# Antibody variants against SdhE

A helix-borne tryptophan sits among leucines and charged side chains at this site on SdhE, a bacterial FAD assembly factor. An antibody Fv was modelled against it, and each variant was compared with the best design so far, the incumbent. All structures and binding effects were computed, not measured.

Target sequence: MDRAEYERLRWRCIRRGLLELDLTLTKFLDQEFDKLTEPEVEAFKKLAELEDWDFLGLIVGGKELSDPHEAAVLAKLRKC

Starting Fv: VH: QITLKESGPTLVKPTQTLTLTCTFSGFSLSTEWYKDSWIRQPPGKALEWLASISSRDSKSYNPSLKSRLTVTKDTSKNQVVLTMTNMDPVDTATYYCARWKVDGKMYWGQGTLVTVSS VL: DIQMTQSPSSLSTSVGDRVTITCRASQDILLFFAWYQQKPGKAPKLLIYDATSLQSGVASRFSGSGSGTDFTFTISSLQPEDVATYFCQQILGHTFTFGQGTKLEIK

Numbering is sequential along each chain shown. Heavy-chain and light-chain residues belong to the antibody.

## Light-chain L92K

With L92K in CDR-L3, the modelled interaction got stronger, and this variant became the incumbent. The leucine had rested against target D54, whereas the lysine only grazed D54 and L50. A positive charge may suit that acidic neighborhood better, although no salt bridge appeared.

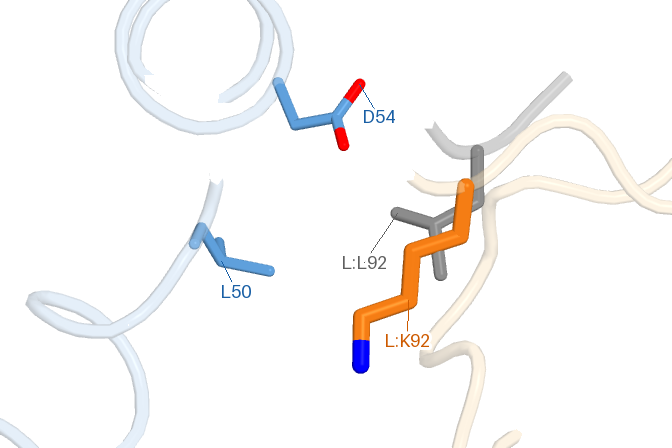
Light-chain L92K beside target L50 and D54, with the old side chain gray, the new one orange and target residues blue. In every panel, a dashed line is a polar contact in that particular model; the text goes by what most predictions agree on, which may be fewer bonds.

## Heavy-chain S55L

The CDR-H2 mutation S55L was disfavored by the calculation. Serine had only brushed target W53, and the leucine variant could not be placed reliably. A branched side chain may fit poorly here, but so faint a contact explains little.

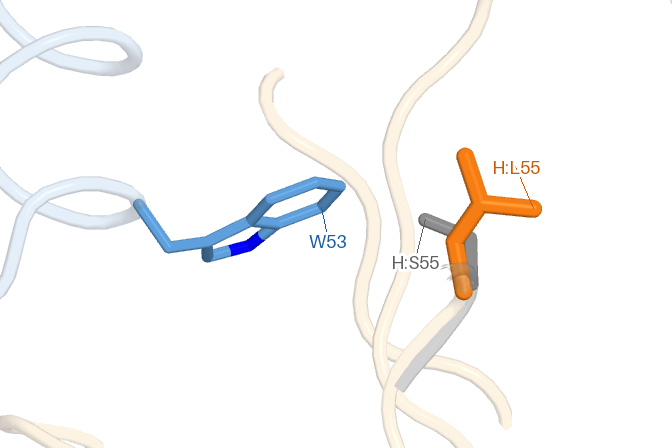
Heavy-chain S55L beside target W53.

## Light-chain F32I

The variant carrying F32I in CDR-L1 was predicted to bind far worse. Phenylalanine had lain against target L50, D54 and L58, and no dependable complex emerged with isoleucine. Both are hydrophobic, so the ring's reach and flat shape probably mattered.

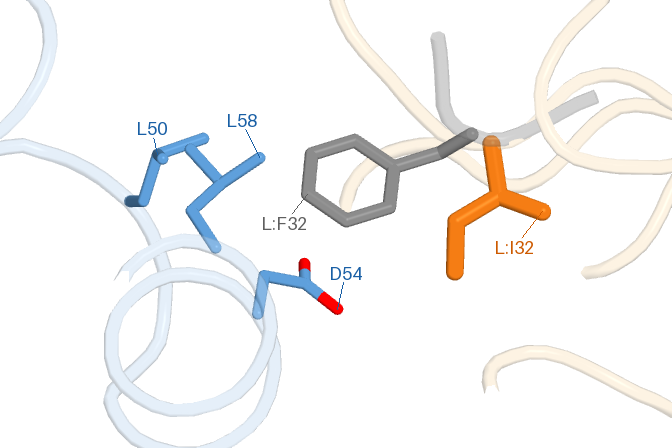
Light-chain F32I laid onto the earlier design's pose, with target L50, D54 and L58.

## Heavy-chain S54W and V102N, light-chain D50E

Combining heavy-chain S54W (CDR-H2) and V102N (CDR-H3) with light-chain D50E (CDR-L2) made the modelled interaction much weaker. In the incumbent, the serine met target W53, the valine lay against target V60, and the aspartate formed a salt bridge with target K63. The variant's placement was uncertain. Added bulk, lost hydrophobicity or a longer acid could each be responsible.

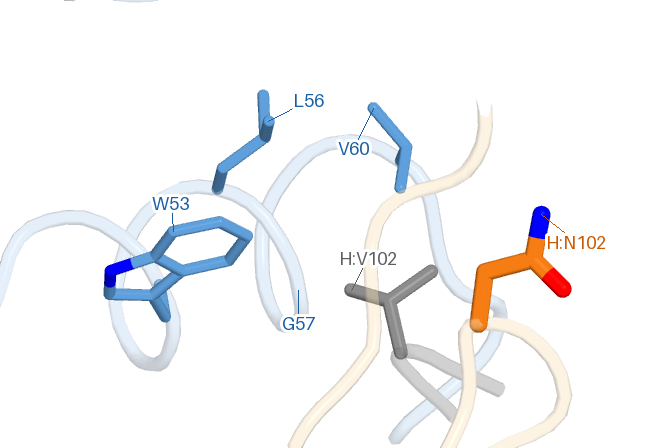
Heavy-chain V102N laid onto the earlier design's pose, with target W53, L56, G57 and V60.

## Light-chain L30Y

L30Y in CDR-L1 left predicted binding about the same and was not kept. Tyrosine retained the leucine's contact with target L50, reached L47 and L65, and hydrogen-bonded to E70. Meanwhile, light-chain F32 lost target L50 and light-chain S67 lost its hydrogen bond to target S66, so gains and losses may have cancelled.

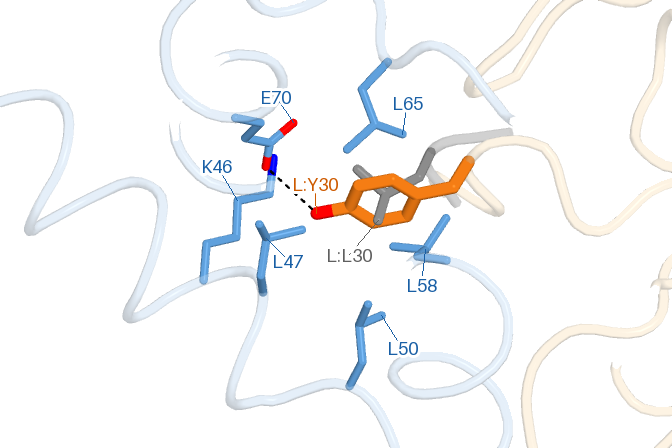
Light-chain L30Y among target K46, L47, L50, L58, L65 and E70.

## Light-chain D50G

D50G in CDR-L2 was strongly disfavored by the calculation. Glycine removed the side chain that lay against target K63 and paired with its charge, and the model found no convincing arrangement. That salt bridge probably helps position the light chain, though added backbone flexibility could also have hurt.

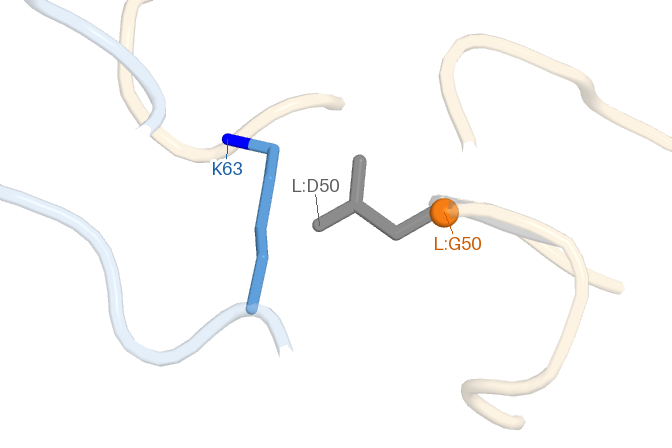
Light-chain D50G laid onto the earlier design's pose, with target K63.

## Heavy-chain S54K

After S54K in CDR-H2, the modelled interaction was essentially unchanged, and the incumbent stayed. Like serine, lysine touched target W53, and it added a salt bridge to target E51. Light-chain H94 lost its hydrogen bond to that same glutamate, suggesting that one polar contact was traded for another.

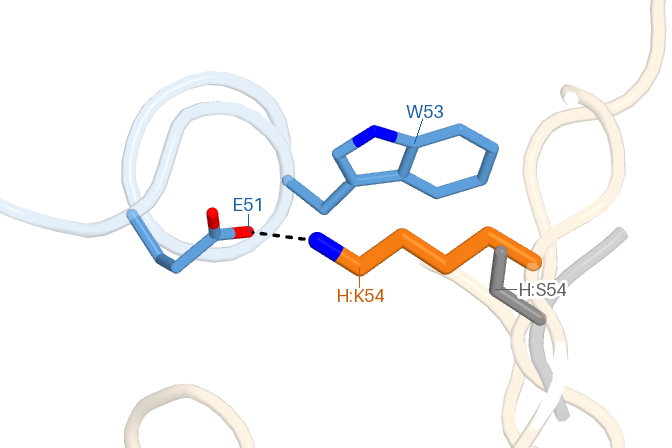
Heavy-chain S54K beside target E51 and W53.

## Light-chain D28L

With D28L in CDR-L1, the Fv was predicted to bind far worse. The aspartate had formed a salt bridge with target K46 while sitting near the like charge of target E70. Leucine gave no trustworthy pose, which suggests that the attraction was worth more than any relief from repulsion.

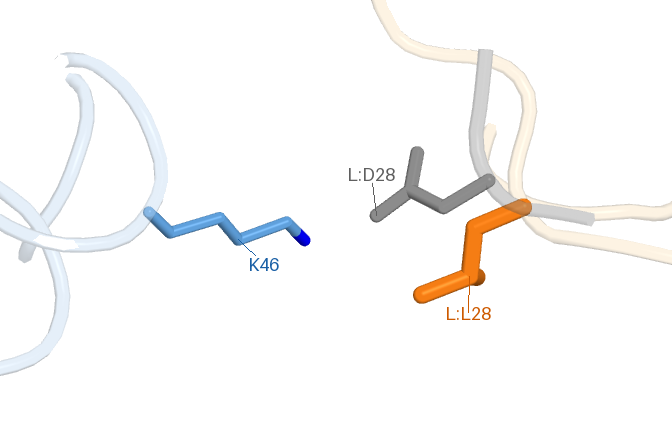
Light-chain D28L laid onto the earlier design's pose, with target K46.

## Light-chain L31S

L31S, also in CDR-L1, made little difference to the calculation and was not carried forward. Leucine had contacted target L58, K63 and L65. Serine kept K63 and hydrogen-bonded to the backbone of target E64, while light-chain L30 picked up target L65, plausibly compensating for the smaller side chain.

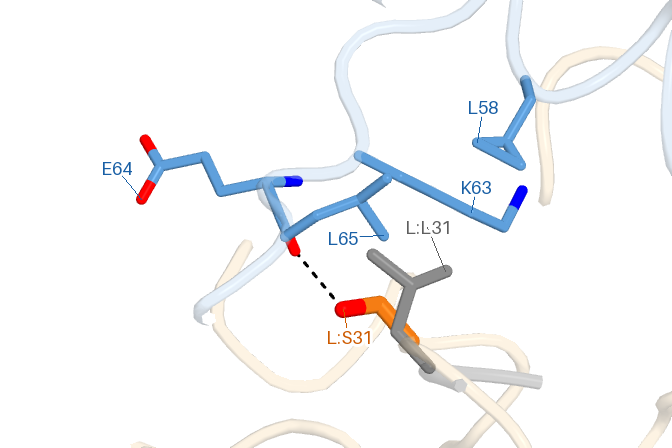
Light-chain L31S beside target L58, K63, E64 and L65.

## Heavy-chain W33Y

The CDR-H1 variant W33Y was predicted to bind about as well as the incumbent, which stayed. Tryptophan had spanned target L18, W53 and L56, while tyrosine met only W53. A smaller aromatic ring apparently sufficed despite its narrower footprint.

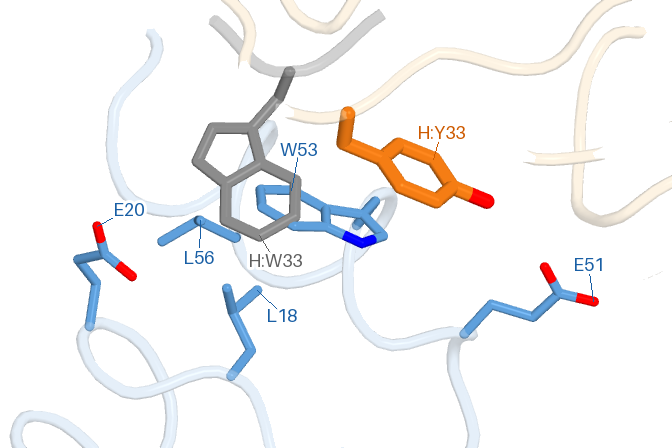
Heavy-chain W33Y among target L18, E20, E51, W53 and L56.

## Heavy-chain W33V

W33V at the same position weakened the modelled interaction. No reliable complex replaced the one in which tryptophan met target L18, W53 and L56. Since tyrosine was tolerated, valine probably lacked the reach or flat face of an aromatic ring.

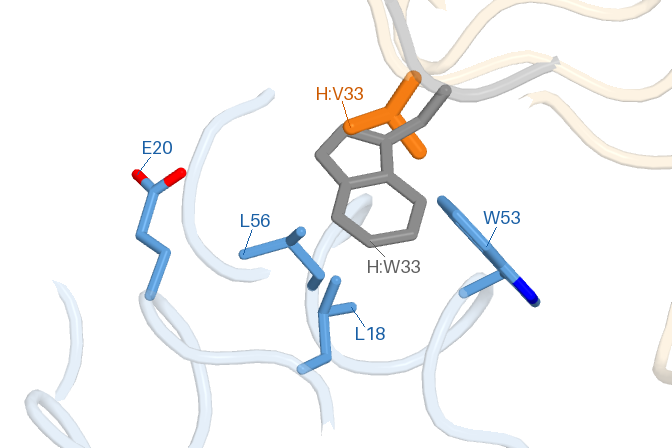
Heavy-chain W33V among target L18, E20, W53 and L56.

## Heavy-chain D103G

D103G in CDR-H3 was favored by the calculation and joined light-chain L92K in the incumbent. The aspartate had made no consistent target contact, and glycine only skimmed target G57, V60 and G61. These contacts hardly explain the gain. Removing a charge near an uncharged surface, or freeing the loop, may have helped.

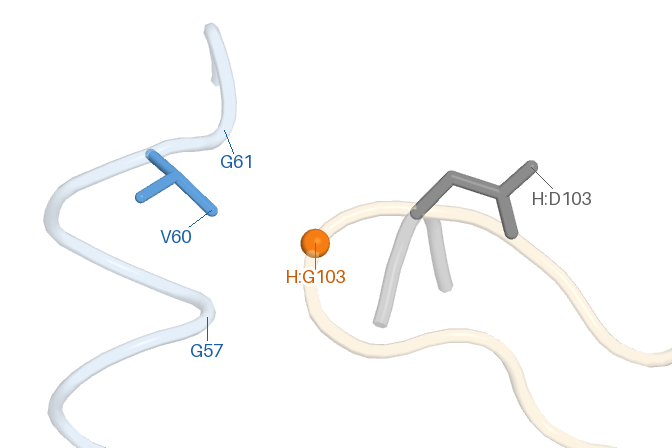
Heavy-chain D103G beside target G57, V60 and G61.

## Heavy-chain S54I, S55M and W100S

Together, S54I and S55M in CDR-H2 and W100S in CDR-H3 made the modelled interaction much stronger, and all were carried forward. Isoleucine lay against target W53, as serine had. Methionine turned a glancing contact into packing against target L18 and W53, while position 100 touched W53 only lightly before and after.

Elsewhere, heavy-chain V102 regained target V60 and light-chain F32 regained target L50, while heavy-chain W33 and R56 left target W53. A more hydrophobic surround for that tryptophan is a plausible reason for the gain, but no single mutation can take the credit.

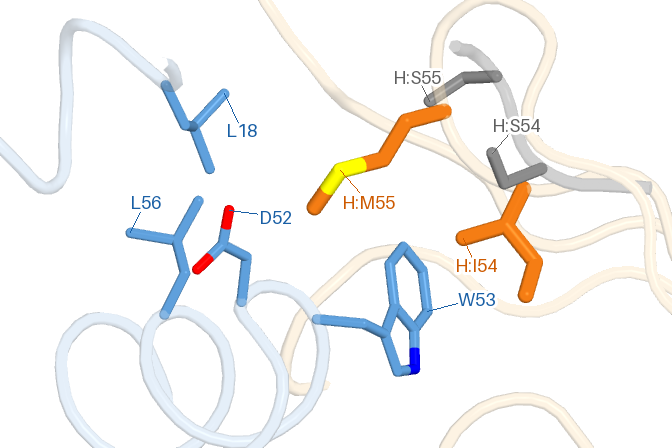
Heavy-chain S55M and S54I among target L18, D52, W53 and L56.

## Heavy-chain I54N

The variant with I54N in CDR-H2 was predicted to bind far worse. Isoleucine had pressed against target W53, but asparagine held no steady contact, and heavy-chain V102 lost target V60. Heavy-chain W33 returned to target W53 and light-chain S53 hydrogen-bonded to target K63, evidently without compensating. In this background, nonpolar packing at position 54 appeared important.

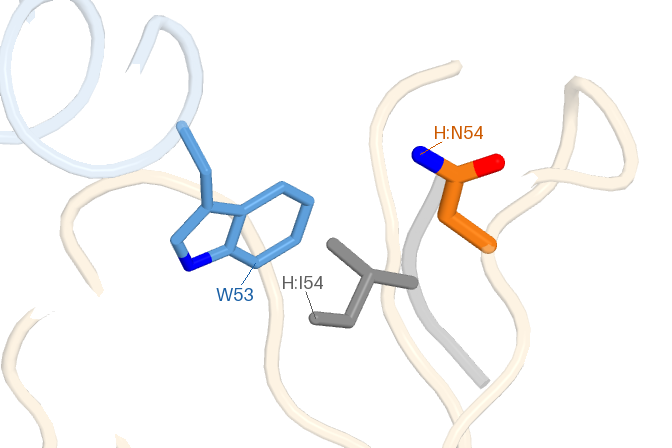
Heavy-chain I54N beside target W53.

## Heavy-chain Y34L

Y34L in CDR-H1 made the modelled interaction much weaker. Both side chains merely grazed target W53, and heavy-chain W33 even gained contact with it, so the contacts do not account for the loss. The tyrosine may support the shape of the surrounding loops.

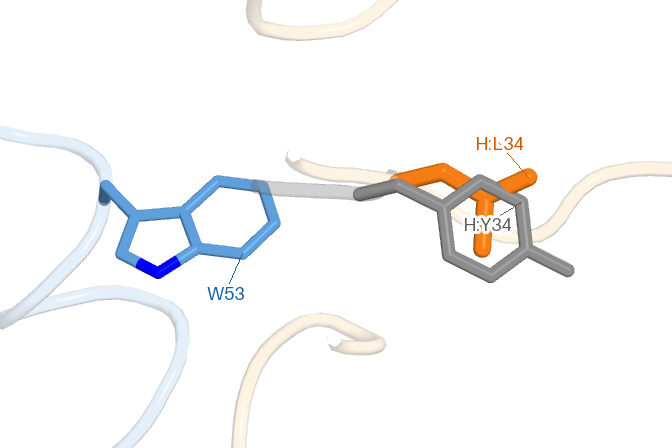
Heavy-chain Y34L beside target W53.

## Light-chain L92K with heavy-chain S54I, S55M, W100S and D103G

The best design overall carried these five mutations. It was predicted to bind far better than the start, with a confidently modelled interface.

Final Fv: VH: QITLKESGPTLVKPTQTLTLTCTFSGFSLSTEWYKDSWIRQPPGKALEWLASIIMRDSKSYNPSLKSRLTVTKDTSKNQVVLTMTNMDPVDTATYYCARSKVGGKMYWGQGTLVTVSS VL: DIQMTQSPSSLSTSVGDRVTITCRASQDILLFFAWYQQKPGKAPKLLIYDATSLQSGVASRFSGSGSGTDFTFTISSLQPEDVATYFCQQIKGHTFTFGQGTKLEIK

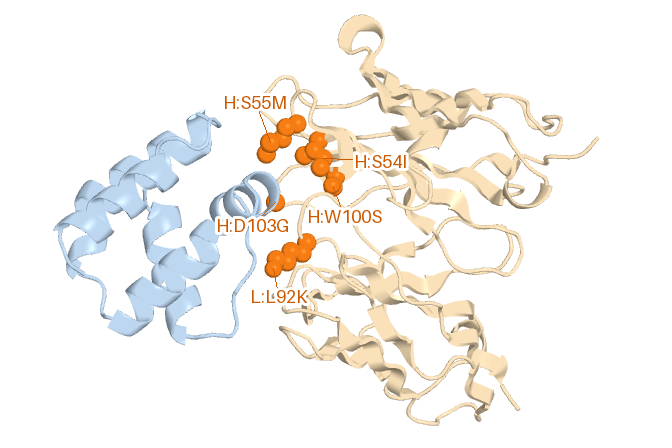
The whole final complex, with the target pale blue, the binder pale orange and side chains that differ from the start as orange spheres.

The predictions favored a largely hydrophobic surround for target W53 and L18. Heavy-chain I54, M55 and V102 met the tryptophan, as did heavy-chain K35, while heavy-chain W33 and M55 met the leucine. They also favored an aromatic ring at heavy-chain 33, tyrosine at 34 and glycine over aspartate at 103.

On the light chain, they favored the F32 ring against target L50, D54 and L58, aspartates at 28 and 50 to pair with target K46 and K63, and lysine over leucine at 92. Light-chain 30 and 31 tolerated the alternatives tried.

The calculations argued against removing either light-chain aspartate, placing asparagine at heavy-chain 54, or swapping the rings at heavy-chain 33 and 34 or light-chain 32 for branched aliphatic side chains. Hydrophobicity alone did not suffice, since leucine at heavy-chain 55 was disfavored as a lone mutation: side-chain shape and neighboring residues probably counted too.